# Designing an antibody Fv against a DUF1330 protein

The target is a DUF1330 domain-containing protein from Actinomycetes.

Target sequence: MAKGYWVSVYPAISGPERLTAYDKLAGAAVQAGGGRVLSVGGRVVAHEAGITQRVVLIEFDSFEQAVAAYESEAYQKALVALPDSFERDFRIVEGVERDFRIIGGVY

Starting Fv, with heavy (HC) and light (LC) chains each numbered sequentially: VH: EVQLVESGGGLVQPDGSLRLSCAVSGYKVKHIASLNWIRQTPGKGLEWVASVDSNGKKTYNPSVKGRITISRDGSKNTFYLQMNSLRAEDTAVYYCAKGSPLLLGLEFGVWGQGTLVTVSS VL: DIQLTQSPSSLSASVGDRVTITCRASKSISKNGKNYLNWYQQKPGRAPKLLIYAASNLQSGVPSRFSGSGSGTHFTLTISSLQPEDFATYYCQQGLETPYTFGQGTKVEIK

Structure prediction before any mutation:
Amino acid sequence: MAKGYWVSVYPAISGPERLTAYDKLAGAAVQAGGGRVLSVGGRVVAHEAGITQRVVLIEFDSFEQAVAAYESEAYQKALVALPDSFERDFRIVEGVERDFRIIGGVY
Amino acid sequence: EVQLVESGGGLVQPDGSLRLSCAVSGYKVKHIASLNWIRQTPGKGLEWVASVDSNGKKTYNPSVKGRITISRDGSKNTFYLQMNSLRAEDTAVYYCAKGSPLLLGLEFGVWGQGTLVTVSS
Amino acid sequence: DIQLTQSPSSLSASVGDRVTITCRASKSISKNGKNYLNWYQQKPGRAPKLLIYAASNLQSGVPSRFSGSGSGTHFTLTISSLQPEDFATYYCQQGLETPYTFGQGTKVEIK
Repeated sequence: MAKGYWVSVYPAISGPERLTAYDKLAGAAVQAGGGRVLSVGGRVVAHEAGITQRVVLIEFDSFEQAVAAYESEAYQKALVALPDSFERDFRIVEGVERDFRIIGGVY
Repeated sequence: EVQLVESGGGLVQPDGSLRLSCAVSGYKVKHIASLNWIRQTPGKGLEWVASVDSNGKKTYNPSVKGRITISRDGSKNTFYLQMNSLRAEDTAVYYCAKGSPLLLGLEFGVWGQGTLVTVSS
Repeated sequence: DIQLTQSPSSLSASVGDRVTITCRASKSISKNGKNYLNWYQQKPGRAPKLLIYAASNLQSGVPSRFSGSGSGTHFTLTISSLQPEDFATYYCQQGLETPYTFGQGTKVEIK
């Protein structure tokens, strides 16, 4: 029952209007893939190597669903609209399993 | 809609070299999770040859390692199979294929039409 | 290397028949509750077409008369009611570890 997550960090954006076509297509593709948006362009506080550029967080019911959504025809078509200059740090990660007990209390 | 089209097959002499191309349309090669070459002979059937992932990591069948190189060119939206020191057993129809790993497993969901490579004796 | 052996190598059947093809792996291709076995259909002169992925999942656009099952080392492809367009050779393939391998194929012919 572990969730899956998209974590996407954008570079400094020159000409943010150039993302309009991508954002429209990607939003539809994420919804069709069962994704739930947790953050899109919200405030960012950065520490150490972090940057304060746009971050997108999306939750899926499983890691497999998150991978399948990226590889879906709908999302791959959205990526054609994403300008090559917007090379993102894009990661798909597995969440922890939910448990009523807290595992070790390590943060 | 993603389409893959192979080219570059033909007749080649033993110990010769050949470069196969797979032109991709509909998707960008840099975002495809797995780009693959698979070959087919009447005697050995289907054989996976090589893969490259979206991070550029390359993997090869040990049967061709050292003689064959997979690569991609994002500016041409194309990926390649460079084959060197060709032998009669390399005679096959070569397919390019888009793979989609399902939790690190590999399946081949979209294929090109194939291109014939003949290594004459 | 993981060897895949299909049975039978060929079969003849009539339109409407139920057809079952098996694939046996030389070692388990199940891991963490996932089955790394895929099925393909290939017609003469054409590229293979993915039918079933992860043992039992129907690829989009594939008729529901096709189904897959199995785990571990034993897998089956079933065609519940054979149609004329199902004349083809069927291959299993493991996607667990390199080198990725295919079965030798099962040719389905109509009587």

All structures here are modeled, so read every effect on binding as a prediction, not a measurement.

## CDR-L1, CDR-H3 and CDR-H2

Problem: How does LC K34T, in CDR-L1, compare with the starting design?

Solution: LC K34T ranks lower and is dropped. Neither version has a reliable pose, so contacts cannot explain the difference.

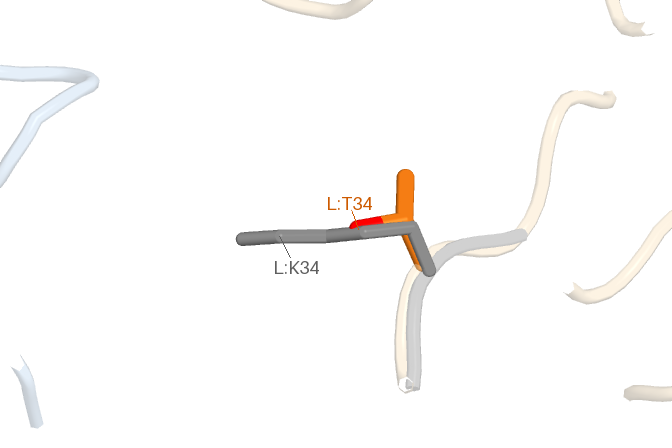
LC K34T, with the old binder overlaid on the new pose and no target residue near enough to draw; close-ups show old side chains gray, new ones orange and target residues blue. Each close-up shows one of several predicted models, with close polar atoms joined by dashes; a bond that most other predictions lack is treated as absent in the text.

Problem: What does HC L106I do in CDR-H3?

Solution: It ranks lower, so the start remains the running best. Isoleucine branches closer to the backbone, but the pose is still too uncertain to suggest a cause.

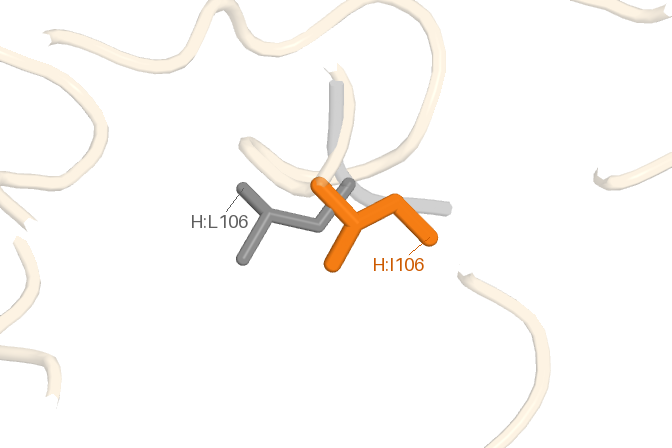
HC L106I, with the old binder overlaid on the new pose and no target residue near enough to draw.

Problem: How does HC G56R fare in CDR-H2?

Solution: This design ranks higher and becomes the running best. A credible pose emerges, with the arginine forming a salt bridge to E87 in a target loop. Positive charge plausibly suits this acidic spot, though replacing a flexible glycine may also matter.

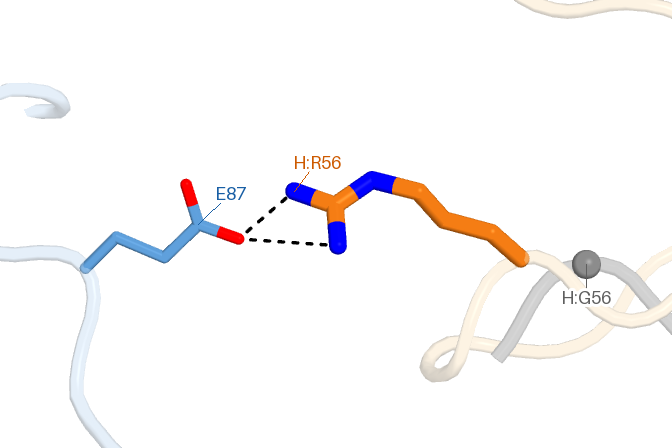
HC G56R with target E87.

## CDR-H1

Problem: What follows from HC Y27V?

Solution: The design ranks far lower and is discarded. The tyrosine rests against Q76 on a target helix; with valine, the pose becomes unreliable. The short side chain probably cannot replace the ring's broad surface.

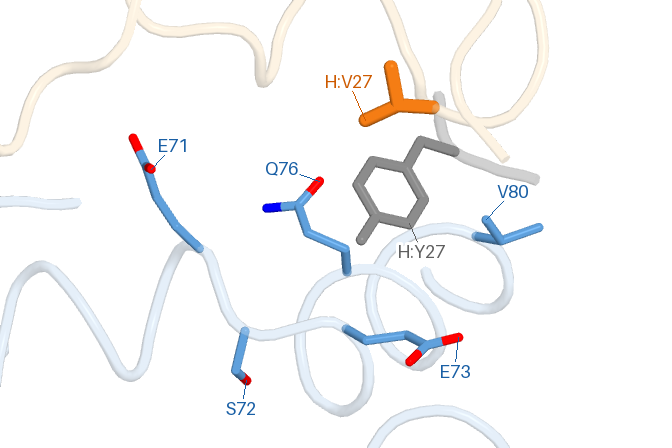
HC Y27V with target E71, S72, E73, Q76 and V80.

Problem: How does HC A33R compare with the running best?

Solution: HC A33R ranks lower, and alanine stays. Alanine sits against target E71, which arginine only grazes despite its opposite charge. HC P101 gains packing on target E71 and LC K34 on target E64, but HC L103 leaves target F63. The site may be too tight for arginine.

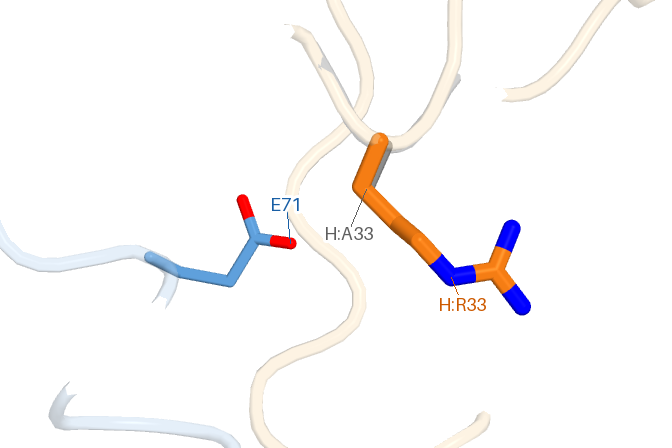
HC A33R with target E71.

## CDR-H3

Problem: What is the effect of HC P101T?

Solution: It ranks higher and is carried forward. Proline scarcely reaches target E71, whereas threonine hydrogen-bonds to it through both backbone and side chain. LC K34 also settles against target E64. Proline lacks a backbone NH, so supplying one likely helps.

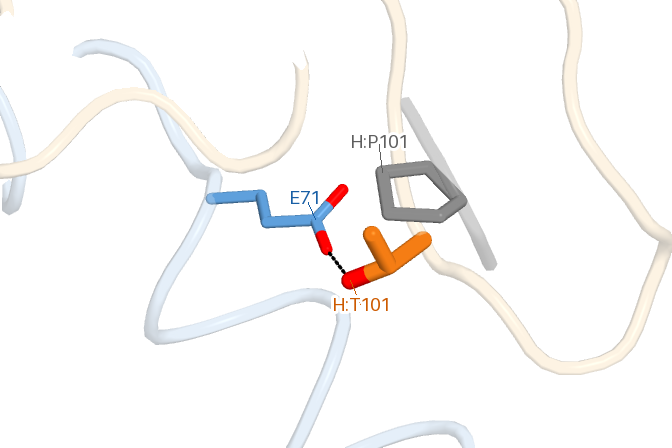
HC P101T with target E71.

Problem: Next door, how does HC S100Q perform?

Solution: The mutation ranks lower and is not kept. Like serine, glutamine only brushes target E71. Meanwhile, HC A33 loses its packing on that glutamate, and HC L102 loses target V67 and A68. The extra bulk may displace neighbors.

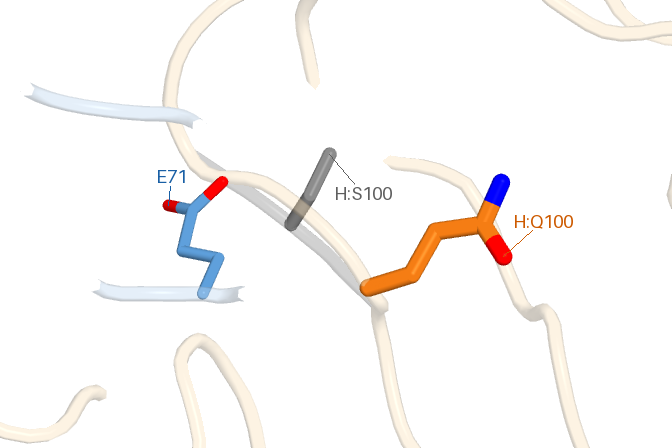
HC S100Q with target E71.

Problem: What happens with HC T101V?

Solution: It ranks about the same, and the running best keeps threonine. The similarly shaped valine retains the backbone hydrogen bond to target E71, while the side-chain bond disappears, as does HC L102's contact with target V67. The hydroxyl therefore seems dispensable.

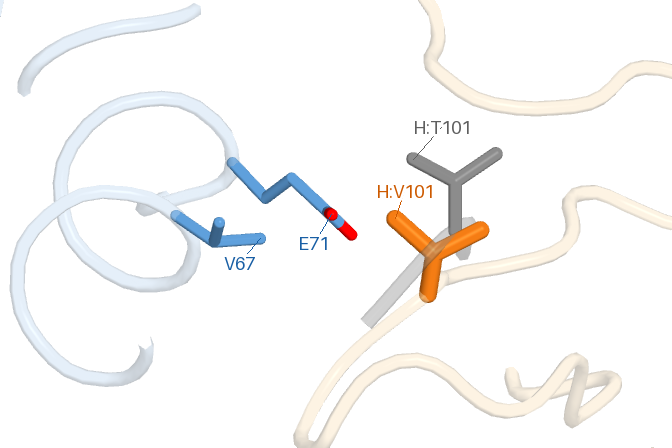
HC T101V with target V67 and E71.

## Back to CDR-H1

Problem: Where does HC I32L rank?

Solution: It ranks lower, so isoleucine remains. Both isomers make only glancing contact with target Q76. HC L102 slips off target V67, but that also happens with HC T101V at no apparent cost, so the contacts leave this result unexplained.

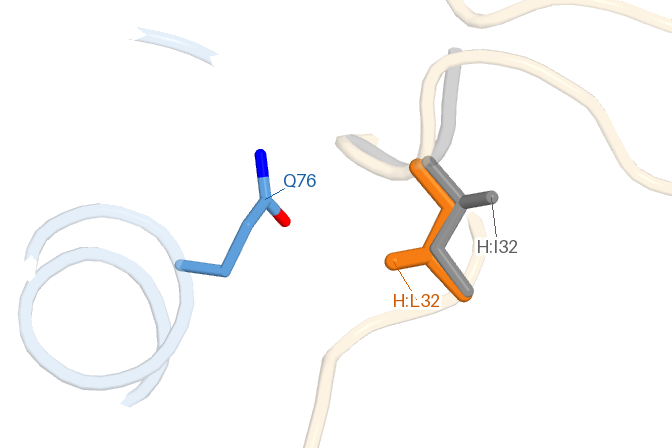
HC I32L with target Q76.

Problem: What does HC A33G change?

Solution: This design ranks lower and is set aside. Without the methyl group, packing on target E71 fades. HC K30 gains a salt bridge to target D84, and HC L104 meets target E64 and V67. However, HC K28 loses its hydrogen bond to the target V80 backbone, and HC L102 leaves target V67 and A68. With arginine also lower, alanine appears to be the size that fits.

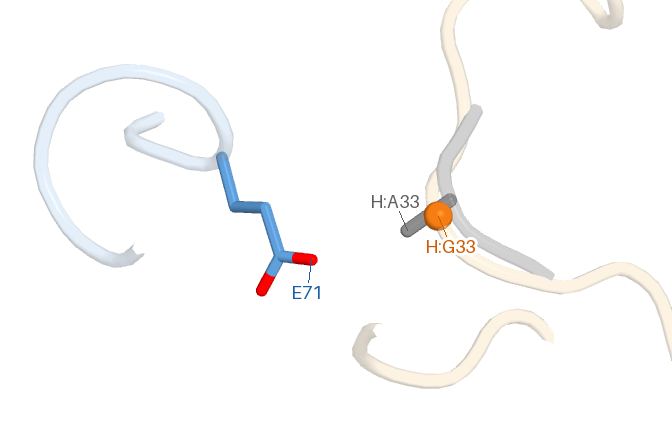
HC A33G with target E71.

## CDR-H3 and the neighboring HC loops

Problem: How does HC L102A fare?

Solution: HC L102A ranks higher, making it the running best. Leucine lies against target V67, A68 and E71, while alanine has no lasting target contact. HC L104 now packs against target V67 and E64, and HC L103 lets go of the latter. Trimming the leucine may let the loop seat better on this helix.

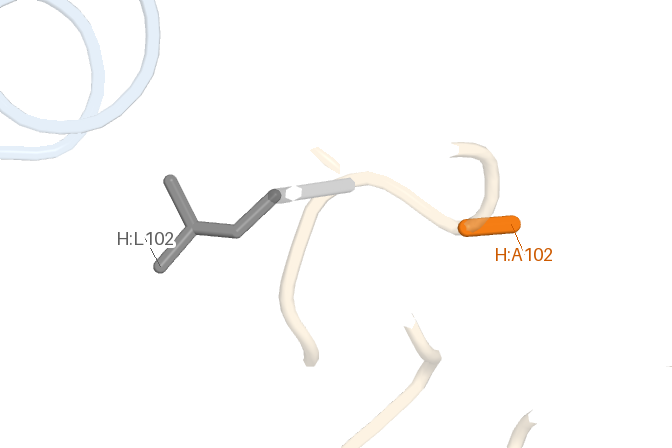
HC L102A, with the old binder overlaid on the new pose and no target residue near enough to draw.

Problem: What comes of HC S100L?

Solution: The design ranks far lower, and serine stays. Leucine packs against target E71, which serine hardly reaches, but HC L104 trades target F63 for A68. A bulky hydrophobe beside a carboxylate may be unfavorable and may push the loop out of place.

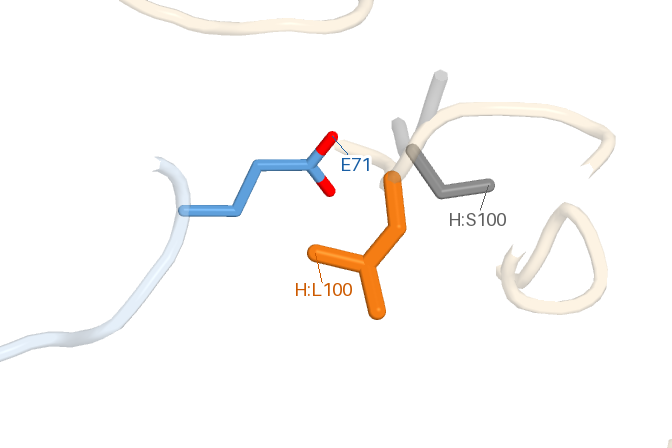
HC S100L with target E71.

Problem: In CDR-H2, what difference does HC R56K make?

Solution: The ranking is about level, and arginine is retained. Lysine holds no steady target contact, so the salt bridge to target E87 goes, but HC E1 also ceases to sit near the like-charged target E73. These changes may offset each other, or that salt bridge may not be essential.

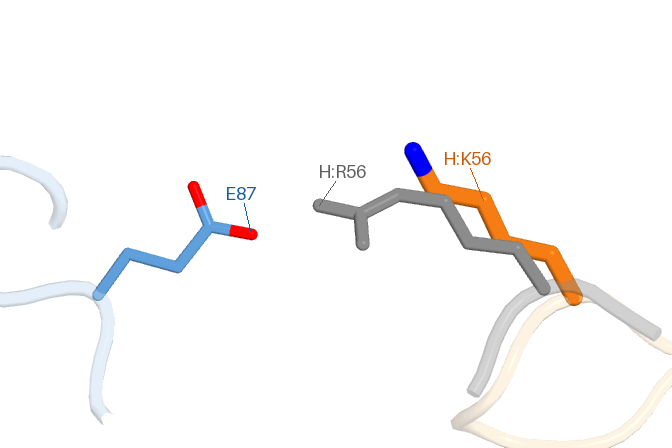
HC R56K with target E87.

Problem: In CDR-H3, how does HC S100N compare?

Solution: It ranks far lower and is dropped. Asparagine, like serine, only skims target E71, which loses HC A33's packing and HC T101's backbone hydrogen bond. HC L104 leaves target F63, although HC L103 gains target E64 and V67. Glutamine, leucine and asparagine all rank below serine, which points to size more than polarity.

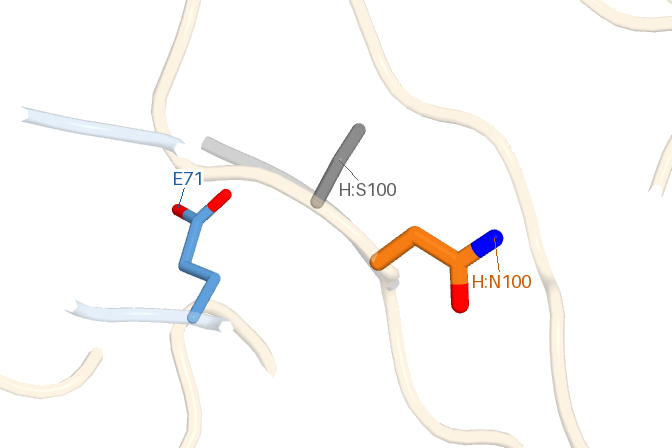
HC S100N with target E71.

Problem: What results from HC T101R?

Solution: This design ranks lower, so threonine stays. Arginine keeps the backbone hydrogen bond to target E71 but not the side-chain one. HC S100 gains a hydrogen bond to that glutamate and HC A102 meets target A68, yet HC L103 loses target F63 and HC L104 loses target V67. Since valine is tolerated, arginine's bulk or charge is a likelier cause than the missing hydroxyl.

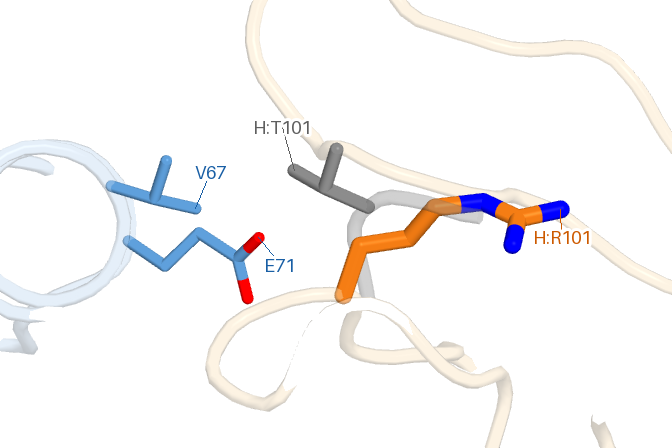
HC T101R with target V67 and E71.

Problem: In CDR-H1, where does HC K30R rank?

Solution: It roughly ties with the running best and is not adopted. Lysine just brushes target D84. Arginine hydrogen-bonds to that residue's backbone, lies against it and target E87, and forms a salt bridge with the latter. The contacts do not explain why this brings no predicted gain.

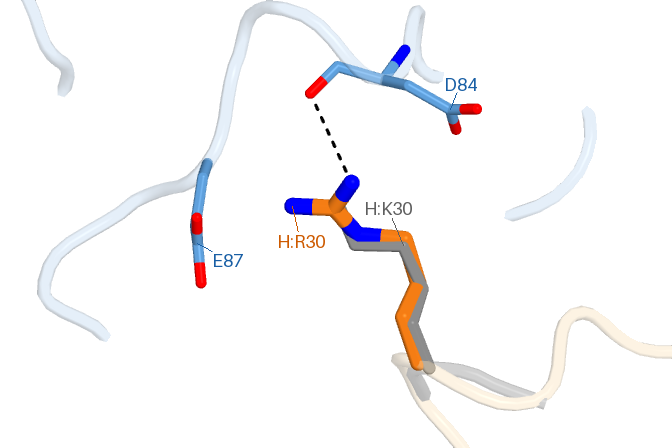
HC K30R with target D84 and E87.

## What the target wants from a binder

The overall best design carries HC G56R/P101T/L102A. It ranks far higher than the start and has a confidently predicted interface.

Final sequence: VH: EVQLVESGGGLVQPDGSLRLSCAVSGYKVKHIASLNWIRQTPGKGLEWVASVDSNRKKTYNPSVKGRITISRDGSKNTFYLQMNSLRAEDTAVYYCAKGSTALLGLEFGVWGQGTLVTVSS VL: DIQLTQSPSSLSASVGDRVTITCRASKSISKNGKNYLNWYQQKPGRAPKLLIYAASNLQSGVPSRFSGSGSGTHFTLTISSLQPEDFATYYCQQGLETPYTFGQGTKVEIK

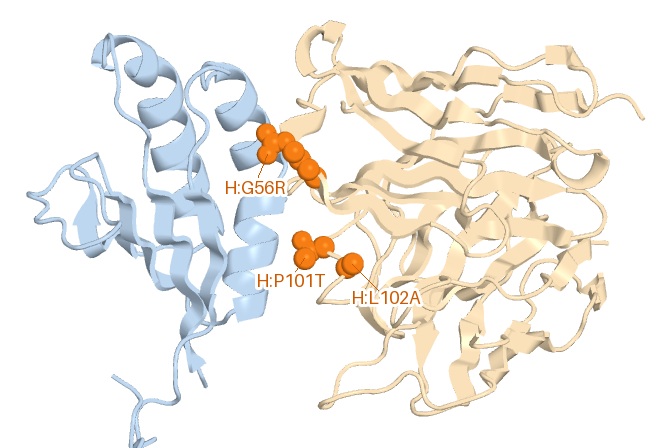
The whole final complex, with the target pale blue, the binder pale orange and side chains that differ from the start as orange spheres.

Around target E71, the predictions favor compact residues: alanine at HC 33, serine at HC 100, and threonine or valine at HC 101, whose backbone hydrogen-bonds to the glutamate. Alanine is preferred to leucine at HC 102, with HC L103 and L104 covering target F63 and HC L104 also reaching target E64 and V67.

In CDR-H1, the models favor the aromatic HC Y27 against target E73 and Q76, and isoleucine over leucine at HC 32. HC H31 hydrogen-bonds through backbone to target Y70 and Q76 and rests on target L79, while HC K28 bonds to the backbones of target V80 and L82; neither position is varied here.

Charge pairs complete the modeled interface: HC K28 with target D84, HC R56 with target E87, LC K34 with target E64, and HC E1 with target K77. Lysine serves about as well as arginine at HC 56 and HC 30.

The predictions disfavor enlarging HC 100, glycine at HC 33, proline at HC 101, valine at HC 27, and arginine at HC 33 or 101, even with an acidic target residue close by.